The target was a bacterial methylated-DNA--protein-cysteine methyltransferase.

Target sequence: MPLPAILHTVAIPTPAGEFQAHFSADGLVRLDFPKRRNDSSLAGPSSLPAPFRTWAEATKAALEDALADRRSAEPAALPPLDLSGATPFRRRVWAELRRIPRGMTQSYGEIAEALGKRRAARAVGGACGANPVPVLIPCHRVLAANGRLGGFSGGLEWKRRLLAIEGVLLT

Starting nanobody, numbered sequentially along the chain: QLQLVESGGGLVQAGGSLRLSCTASGSTVSWGWFRQGPGKEREFVAYINLLYGFTFYADSVKGRFTISRDNAKNTLYLQMNSLKSEDTAVYYCAALVSYDEPDLVWGKGTRVTVSS

Backbone model:
């Protein structure tokens, strides 16, 4: 599947640092974690044309909700996601991840079982690692057996941080 | 600094029961139990996510152990039933105190020995 063309890349400031959002004509394609200050970073918010300004505002609100000490179970409103560059299997995995509530976790095997593919835990792990929109598609909520951390596309430091915000107890 | 004090460990026969307690000096975000058996790495046992009310158990203890708490006494409990020799370990109370700091605060541990 060809990747969507990126039309705008925009900086999304949050209390946890500056994320980068990449939009196609159809929505949010990729979200990057904050980088070190001496790495490349975009200026703060820009005057994007519609609909990109609205999508950037929604991305910021969703990130702030995800990073806050929030006790509401109601899911954050997301911008449209453009996942058209991904295989059907990866999209099914990511849809299942979005069902995991804050503060809850599941194992790779549990996700595979939910998809009717009991032996696909390793493939589920690959799909989690390929998640283009981490945080908003909550792959950090998927753990290895017995609550062990496993991997994460943004690095284990970010996975631990996101899970701590959600009250998940890890070693 | 949050302090956690465990109690209730001891020697118990296989098939028996034991209840561990952990008293906290302050508020926690999540609160639970880990254990370290002879020659093994520390492993997760059970915890309560106090933000959302979820409880979690390691597969090895599901159906046998029950975690609970008493808010008035700020005390966490681990009821351990149908104990096996594999449950022999030092049991640690641990808590997540702050969302900004993912490091856990640990108690000193209480030893549980399950004899046959």
């Amino acid at each position: 599947m060809p990747l969507p063309a990126i039309l705008h890349t925009v900086a999304i400031p949050t209390p946890a640092g500056e994320f980068q959002a990449h939009f196609s004509a159809d929505g949010l394609v990729r979200l990057d974690f904050p980088k070190r200050r001496n790495d490349s970073s975009l200026a703060g918010p820009s005057s994007l044309p519609a609909p990109f300004r609205t999508w950037a505002e929604a991305t910021k609100a969703a990130l702030e909700d995800a990073l806050a000490d929030r006790r509401s179970a109601e899911p954050a409103a997301l911008p449209p996601l453009d996942l058209s560059g991904a295989t059907p299997f990866r999209r099914r995995v990511w849809a299942e991840l979005r069902r995991i509530p804050r503060g809850m976790t599941q194992s790779y095997g549990e996700i595979a079982e939910a998809l009717g593919k009991r032996r696909a835990a390793r493939a589920v792990g690959g799909a989690c690692g390929a998640n283009p929109v981490p945080v908003l598609i909550p792959c950090h909520r998927v753990l290895a057996a017995n609550g062990r951390l496993g991997g994460f596309s943004g690095g284990l430091e970010w996975k631990r941080r996101l899970l701590a915000i959600e009250g998940v107890l890890l070693t | 600094q949050l302090q956690l004090v465990e109690s209730g460990g001891g020697l118990v026969q296989a098939g028996g029961s034991l209840r561990l307690s952990c008293t906290a000096s302050g508020s926690t975000v999540s609160w639970g139990w880990f254990r370290q058996g002879p020659g093994k790495e520390r492993e997760f046992v059970a915890y309560i996510n106090l933000l959302y009310g979820f409880t979690f158990y390691a597969d090895s203890v599901k159906g046998r152990f029950t975690i609970s708490r008493d808010n008035a006494k700020n005390t966490l409990y681990l009821q351990m039933n149908s104990l096996k020799s594999e449950d022999t370990a030092v049991y640690y109370c641990a808590a997540l105190v702050s969302y900004d700091e993912p490091d856990l605060v640990w108690g000193k541990g209480t030893r549980v020995t399950v004899s046959s």

All structures and binding outcomes were computed predictions rather than measurements.

## Design 1: Y99V

Against the target, Y99V made for a better predicted binder. The tyrosine had hydrogen-bonded to target D69 and rested against D69 and I165. Valine gave up that bond but kept both neighbors and added A164, suggesting that a compact hydrophobic side chain suited this helix end. Binder L104 and W106 also gained contacts with target L170 and T171, respectively. Y99V entered the parent sequence, the best design so far.

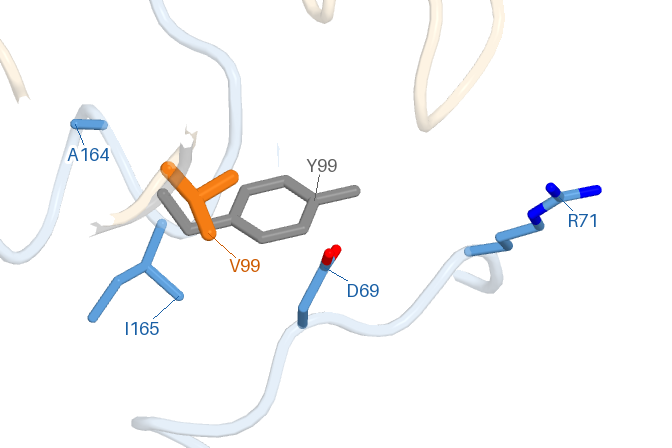
Y99V near target D69, A164 and I165, with the old side chain gray, the new one orange and target residues blue. These views use one predicted model apiece and draw its polar contacts as dashes; a bond that most other predictions lack is treated as absent in the text.

## Design 2: F54D

With F54D, predicted binding came out far weaker than for the parent sequence. The phenylalanine had lain against target G103 and M104, whereas the variant could not be placed reliably. A short, charged aspartate probably covered this nonpolar patch poorly.

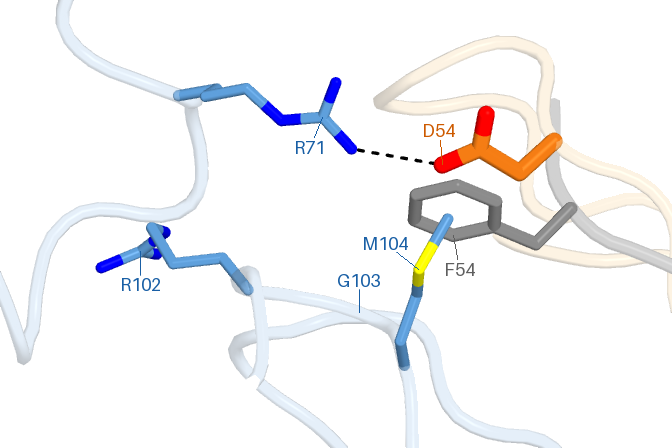
F54D near target R102, G103 and M104.

## Design 3: P102E

Carrying P102E, the binder was predicted to bind much like the parent sequence. Proline had touched target R160; glutamate touched R161 instead, and binder V99 lost target A164. The new charge formed no salt bridge with either arginine, which may explain the lack of benefit. Proline was retained.

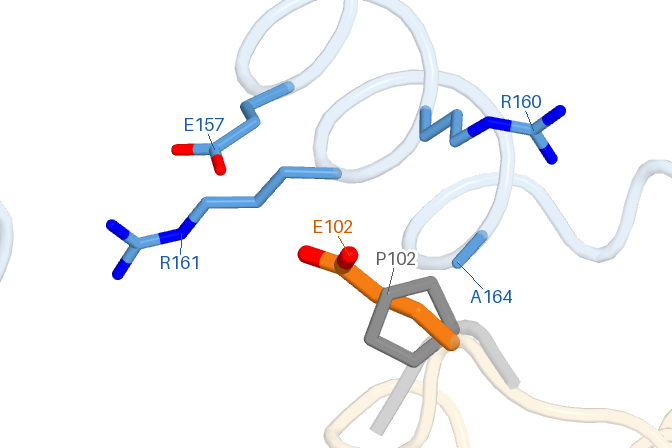
P102E near target R160, R161 and A164.

## Design 4: G32V and P102M

All told, the G32V/P102M variant was predicted to bind far more weakly than the parent sequence. Binder G32 had grazed target L169, and binder P102 had contacted target R160. No dependable binding geometry emerged. Valine may have crowded the space at the glycine, but the two effects were not separated.

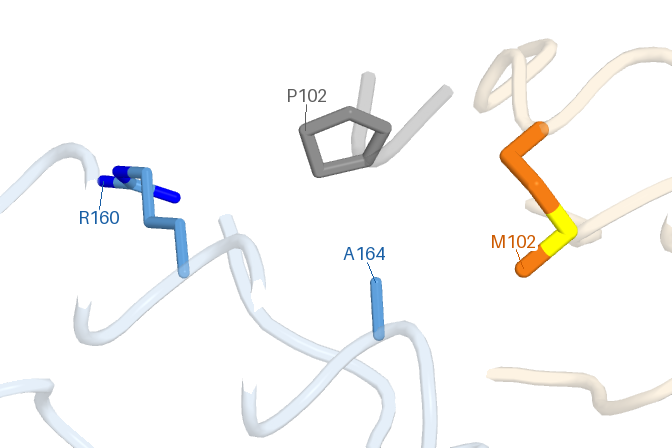
P102M overlaid on the parent pose, near target R160 and A164.

## Design 5: W31M and D100F

The modeled complex with the W31M/D100F variant held together more tightly than that of the parent sequence. Binder residue 31 only brushed target L169 before and after. Binder D100 had lacked a stable partner, whereas phenylalanine rested against target D69, plausibly adding contact while removing a negative charge near that acid.

Binder S30 and L104 also gained contacts with target L169 and T171, respectively, and the backbone of binder D59 hydrogen-bonded to target N146. Neither substitution was tested alone, and both were carried forward.

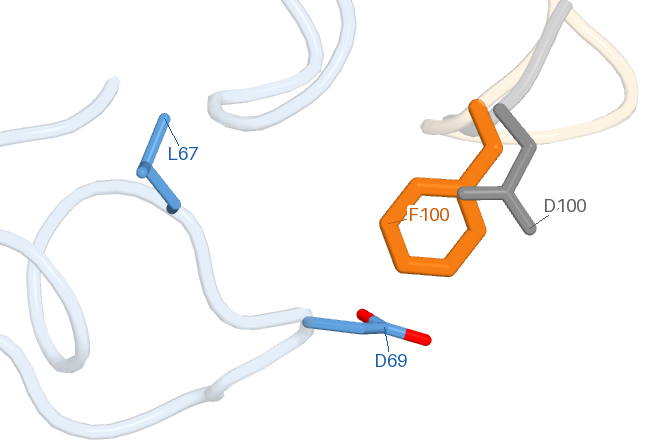
D100F near target L67 and D69.

## Design 6: Y52E and V99M

The binder bearing Y52E and V99M was predicted to stick far less well than the parent sequence. Binder Y52 had spanned target R71, R102, G103 and E166, hydrogen-bonding to R102 and the R70 backbone. Glutamate formed a salt bridge with R102 but otherwise kept only G103. Methionine lost the valine's contact with target A164 and its backbone hydrogen bond to I165. The salt bridge apparently could not offset the combined losses.

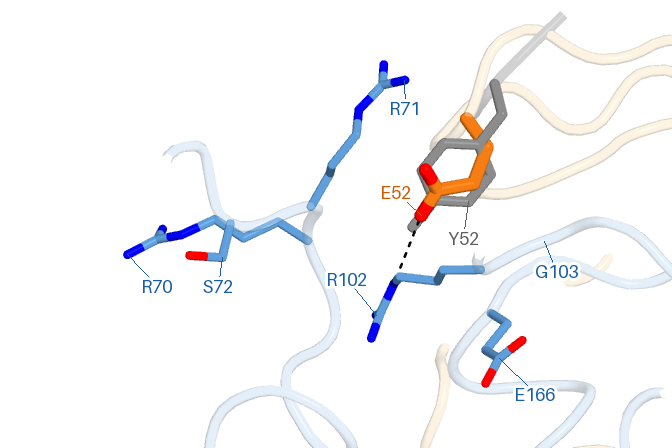
Y52E near target R70, R71, R102, G103 and E166.

## Design 7: G32Y

G32Y made for a far worse predicted binder than the parent sequence. Glycine had made only glancing contact with target L169, and the variant had no credible placement. There was probably too little room for an aromatic ring.

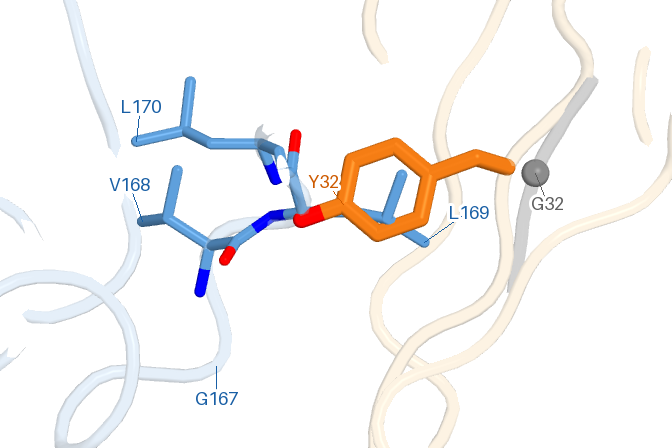
G32Y overlaid on the parent pose, near target G167 to L170.

## Design 8: S30T and F100N

With S30T and F100N, computed binding came out far weaker than for the parent sequence. Threonine preserved the serine's hydrogen bond to the target G167 backbone and its contact with L169. Asparagine lost the phenylalanine's contact with target D69, and contacts with target N146, L170 and T171 were lost elsewhere. Removing the ring may have mattered, although neither substitution was isolated.

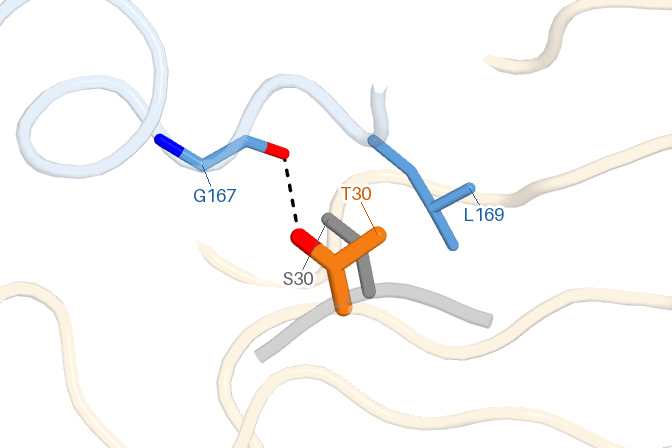
S30T near target G167 and L169.

## Design 9: G32R

Carrying G32R, the binder was expected to bind far worse than the parent sequence. Replacing the glycine beside target L169 again left no reliable complex. Valine, tyrosine and arginine differ chemically but all add bulk, pointing to a size limit or a backbone requirement for glycine.

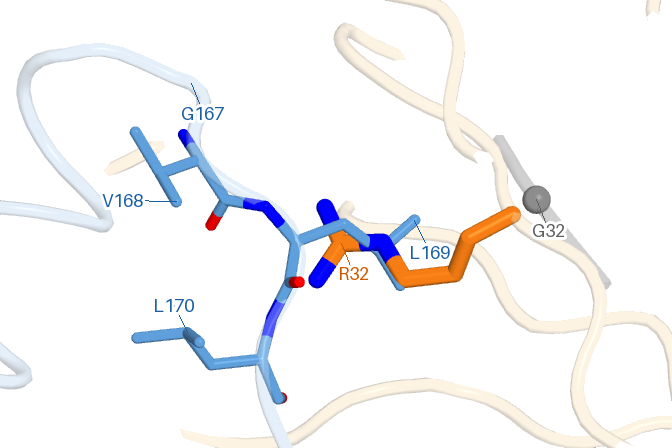
G32R overlaid on the parent pose, near target G167 to L170.

## Design 10: L104Y

Overall, the L104Y variant was predicted to bind far more weakly than the parent sequence. Leucine had contacted target L169, L170 and T171. Tyrosine kept the first two and hydrogen-bonded to the L170 backbone. Target T171 lost binder residues 104 and 106 while gaining F44, and the bond to target N146 disappeared. The larger ring may have shifted the interface unfavorably, though these mixed changes did not explain so large a drop.

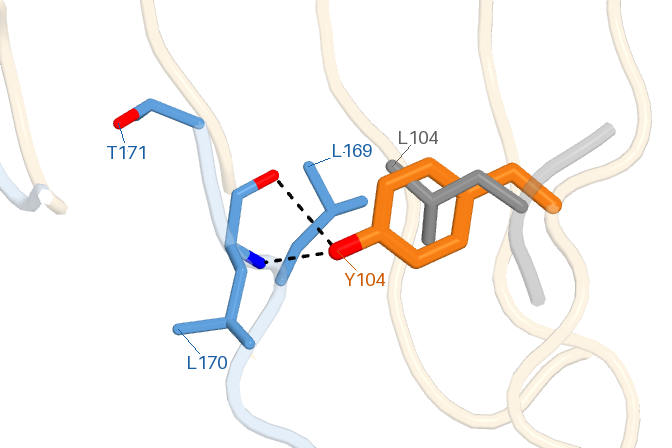
L104Y near target L169, L170 and T171.

## Design 11: S30I and N49L

The complex with the S30I/N49L variant was predicted to be far less tight than that of the parent sequence. Binder S30 had hydrogen-bonded to the target backbone at G167, and binder N49 at G103, E166 and G167. The variant's position was uncertain. Neither aliphatic side chain could supply those bonds, a likely reason for the joint effect.

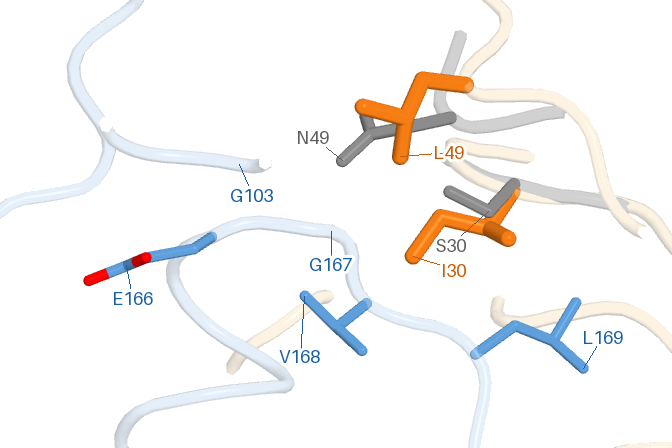
N49L and S30I overlaid on the parent pose, near target G103, E166, G167 and L169.

## Design 12: Y47Q and L51R

The binder bearing Y47Q and L51R stuck to the target better than the parent sequence in the prediction. Glutamine kept the tyrosine's contact with target L169 and exchanged contact with V168 for a hydrogen bond to the L169 backbone. Binder L51 had bonded through its backbone to target R71. Arginine instead lay against R71 and formed a salt bridge with target D69, an attraction that apparently outweighed the nearby like charge. Both substitutions were carried forward.

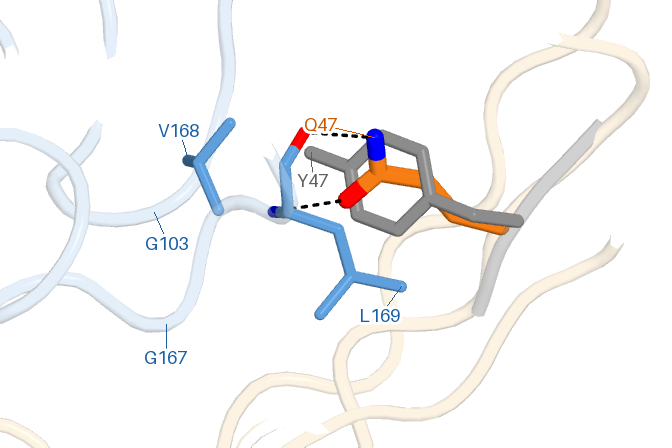
Y47Q near target V168 and L169.

## Design 13: Y52W and F54Y

Together, Y52W and F54Y made for a worse predicted binder than the parent sequence. Tryptophan bonded to the target R71 backbone but lost the hydrogen bonds to R70 and R102 and contacts with S72 and A73. Binder Y54 lost target P101, and binder N49 lost its bonds to target G103 and G167. The two larger rings may have disturbed a close fit.

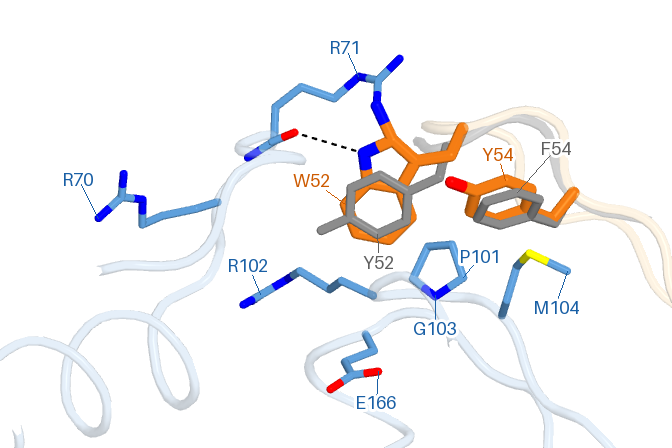
Y52W and F54Y near target R70, R71 and P101 to M104.

## Design 14: Q47Y

With Q47Y, predicted binding came out about equal to that of the parent sequence. Tyrosine regained target V168 and gave up the hydrogen bond to L169, apparently an even trade. This reversion implied that L51R accounted for most of the gain in design 12. Glutamine was retained.

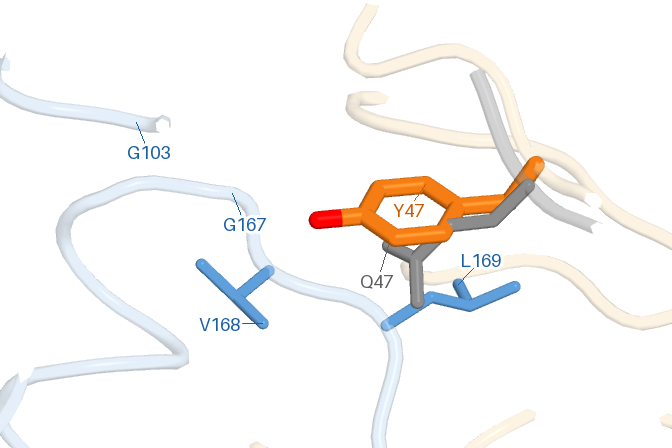
Q47Y near target G167, V168 and L169.

## Design 15: Q47Y and L104F

Carrying Q47Y and L104F, the binder was predicted to bind worse than the parent sequence. Tyrosine behaved as in design 14. Phenylalanine kept target L169 and added L170, while binder F100 lost target I165. Because Q47Y alone was roughly neutral, L104F was the likely cause, consistent with a poor fit for rings there.

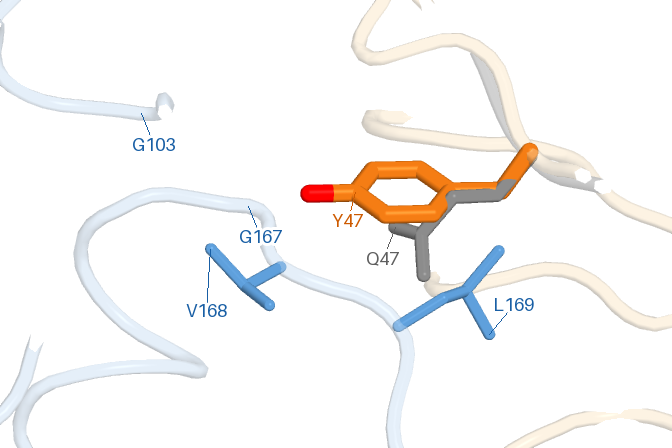
Q47Y near target G103, V168 and L169.

## What the predictions favored

Design 12 was the best overall. With W31M, Y47Q, L51R, Y99V and D100F, it was predicted to bind far better than the starting nanobody.

Final sequence: QLQLVESGGGLVQAGGSLRLSCTASGSTVSMGWFRQGPGKEREFVAQINLRYGFTFYADSVKGRFTISRDNAKNTLYLQMNSLKSEDTAVYYCAALVSVFEPDLVWGKGTRVTVSS

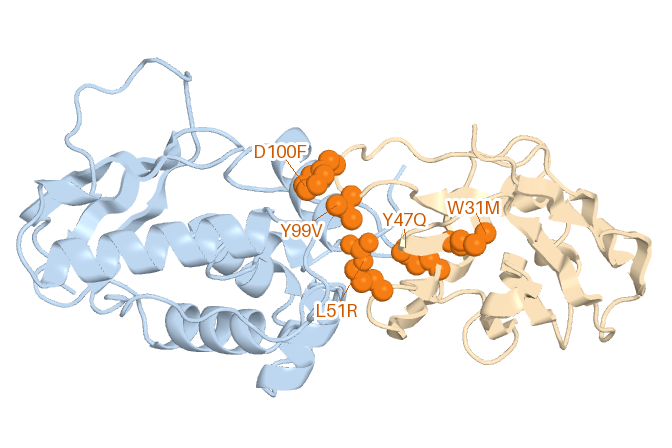
The final complex, with the target pale blue, the binder pale orange and side chains differing from the start as orange spheres.

The predictions favored a binder spanning the target's D69–A73, P101–M104 and G167–T171 loops. On the binder, this meant small polar side chains at 30 and 49 to hydrogen-bond with the target backbone, tyrosine at 52 to bridge loops, and phenylalanine at 54 against target M104. They also favored arginine at 51 near target D69, compact valine at 99 and, less certainly, phenylalanine at 100.

Binder position 47 accepted glutamine or tyrosine, and 102 proline or glutamate. The predictions argued against bulk in place of G32, rings in place of L104 and aspartate at 54. Paired substitutions also cautioned against glutamate at 52, larger rings at 52 and 54, and hydrophobic side chains at 30 and 49.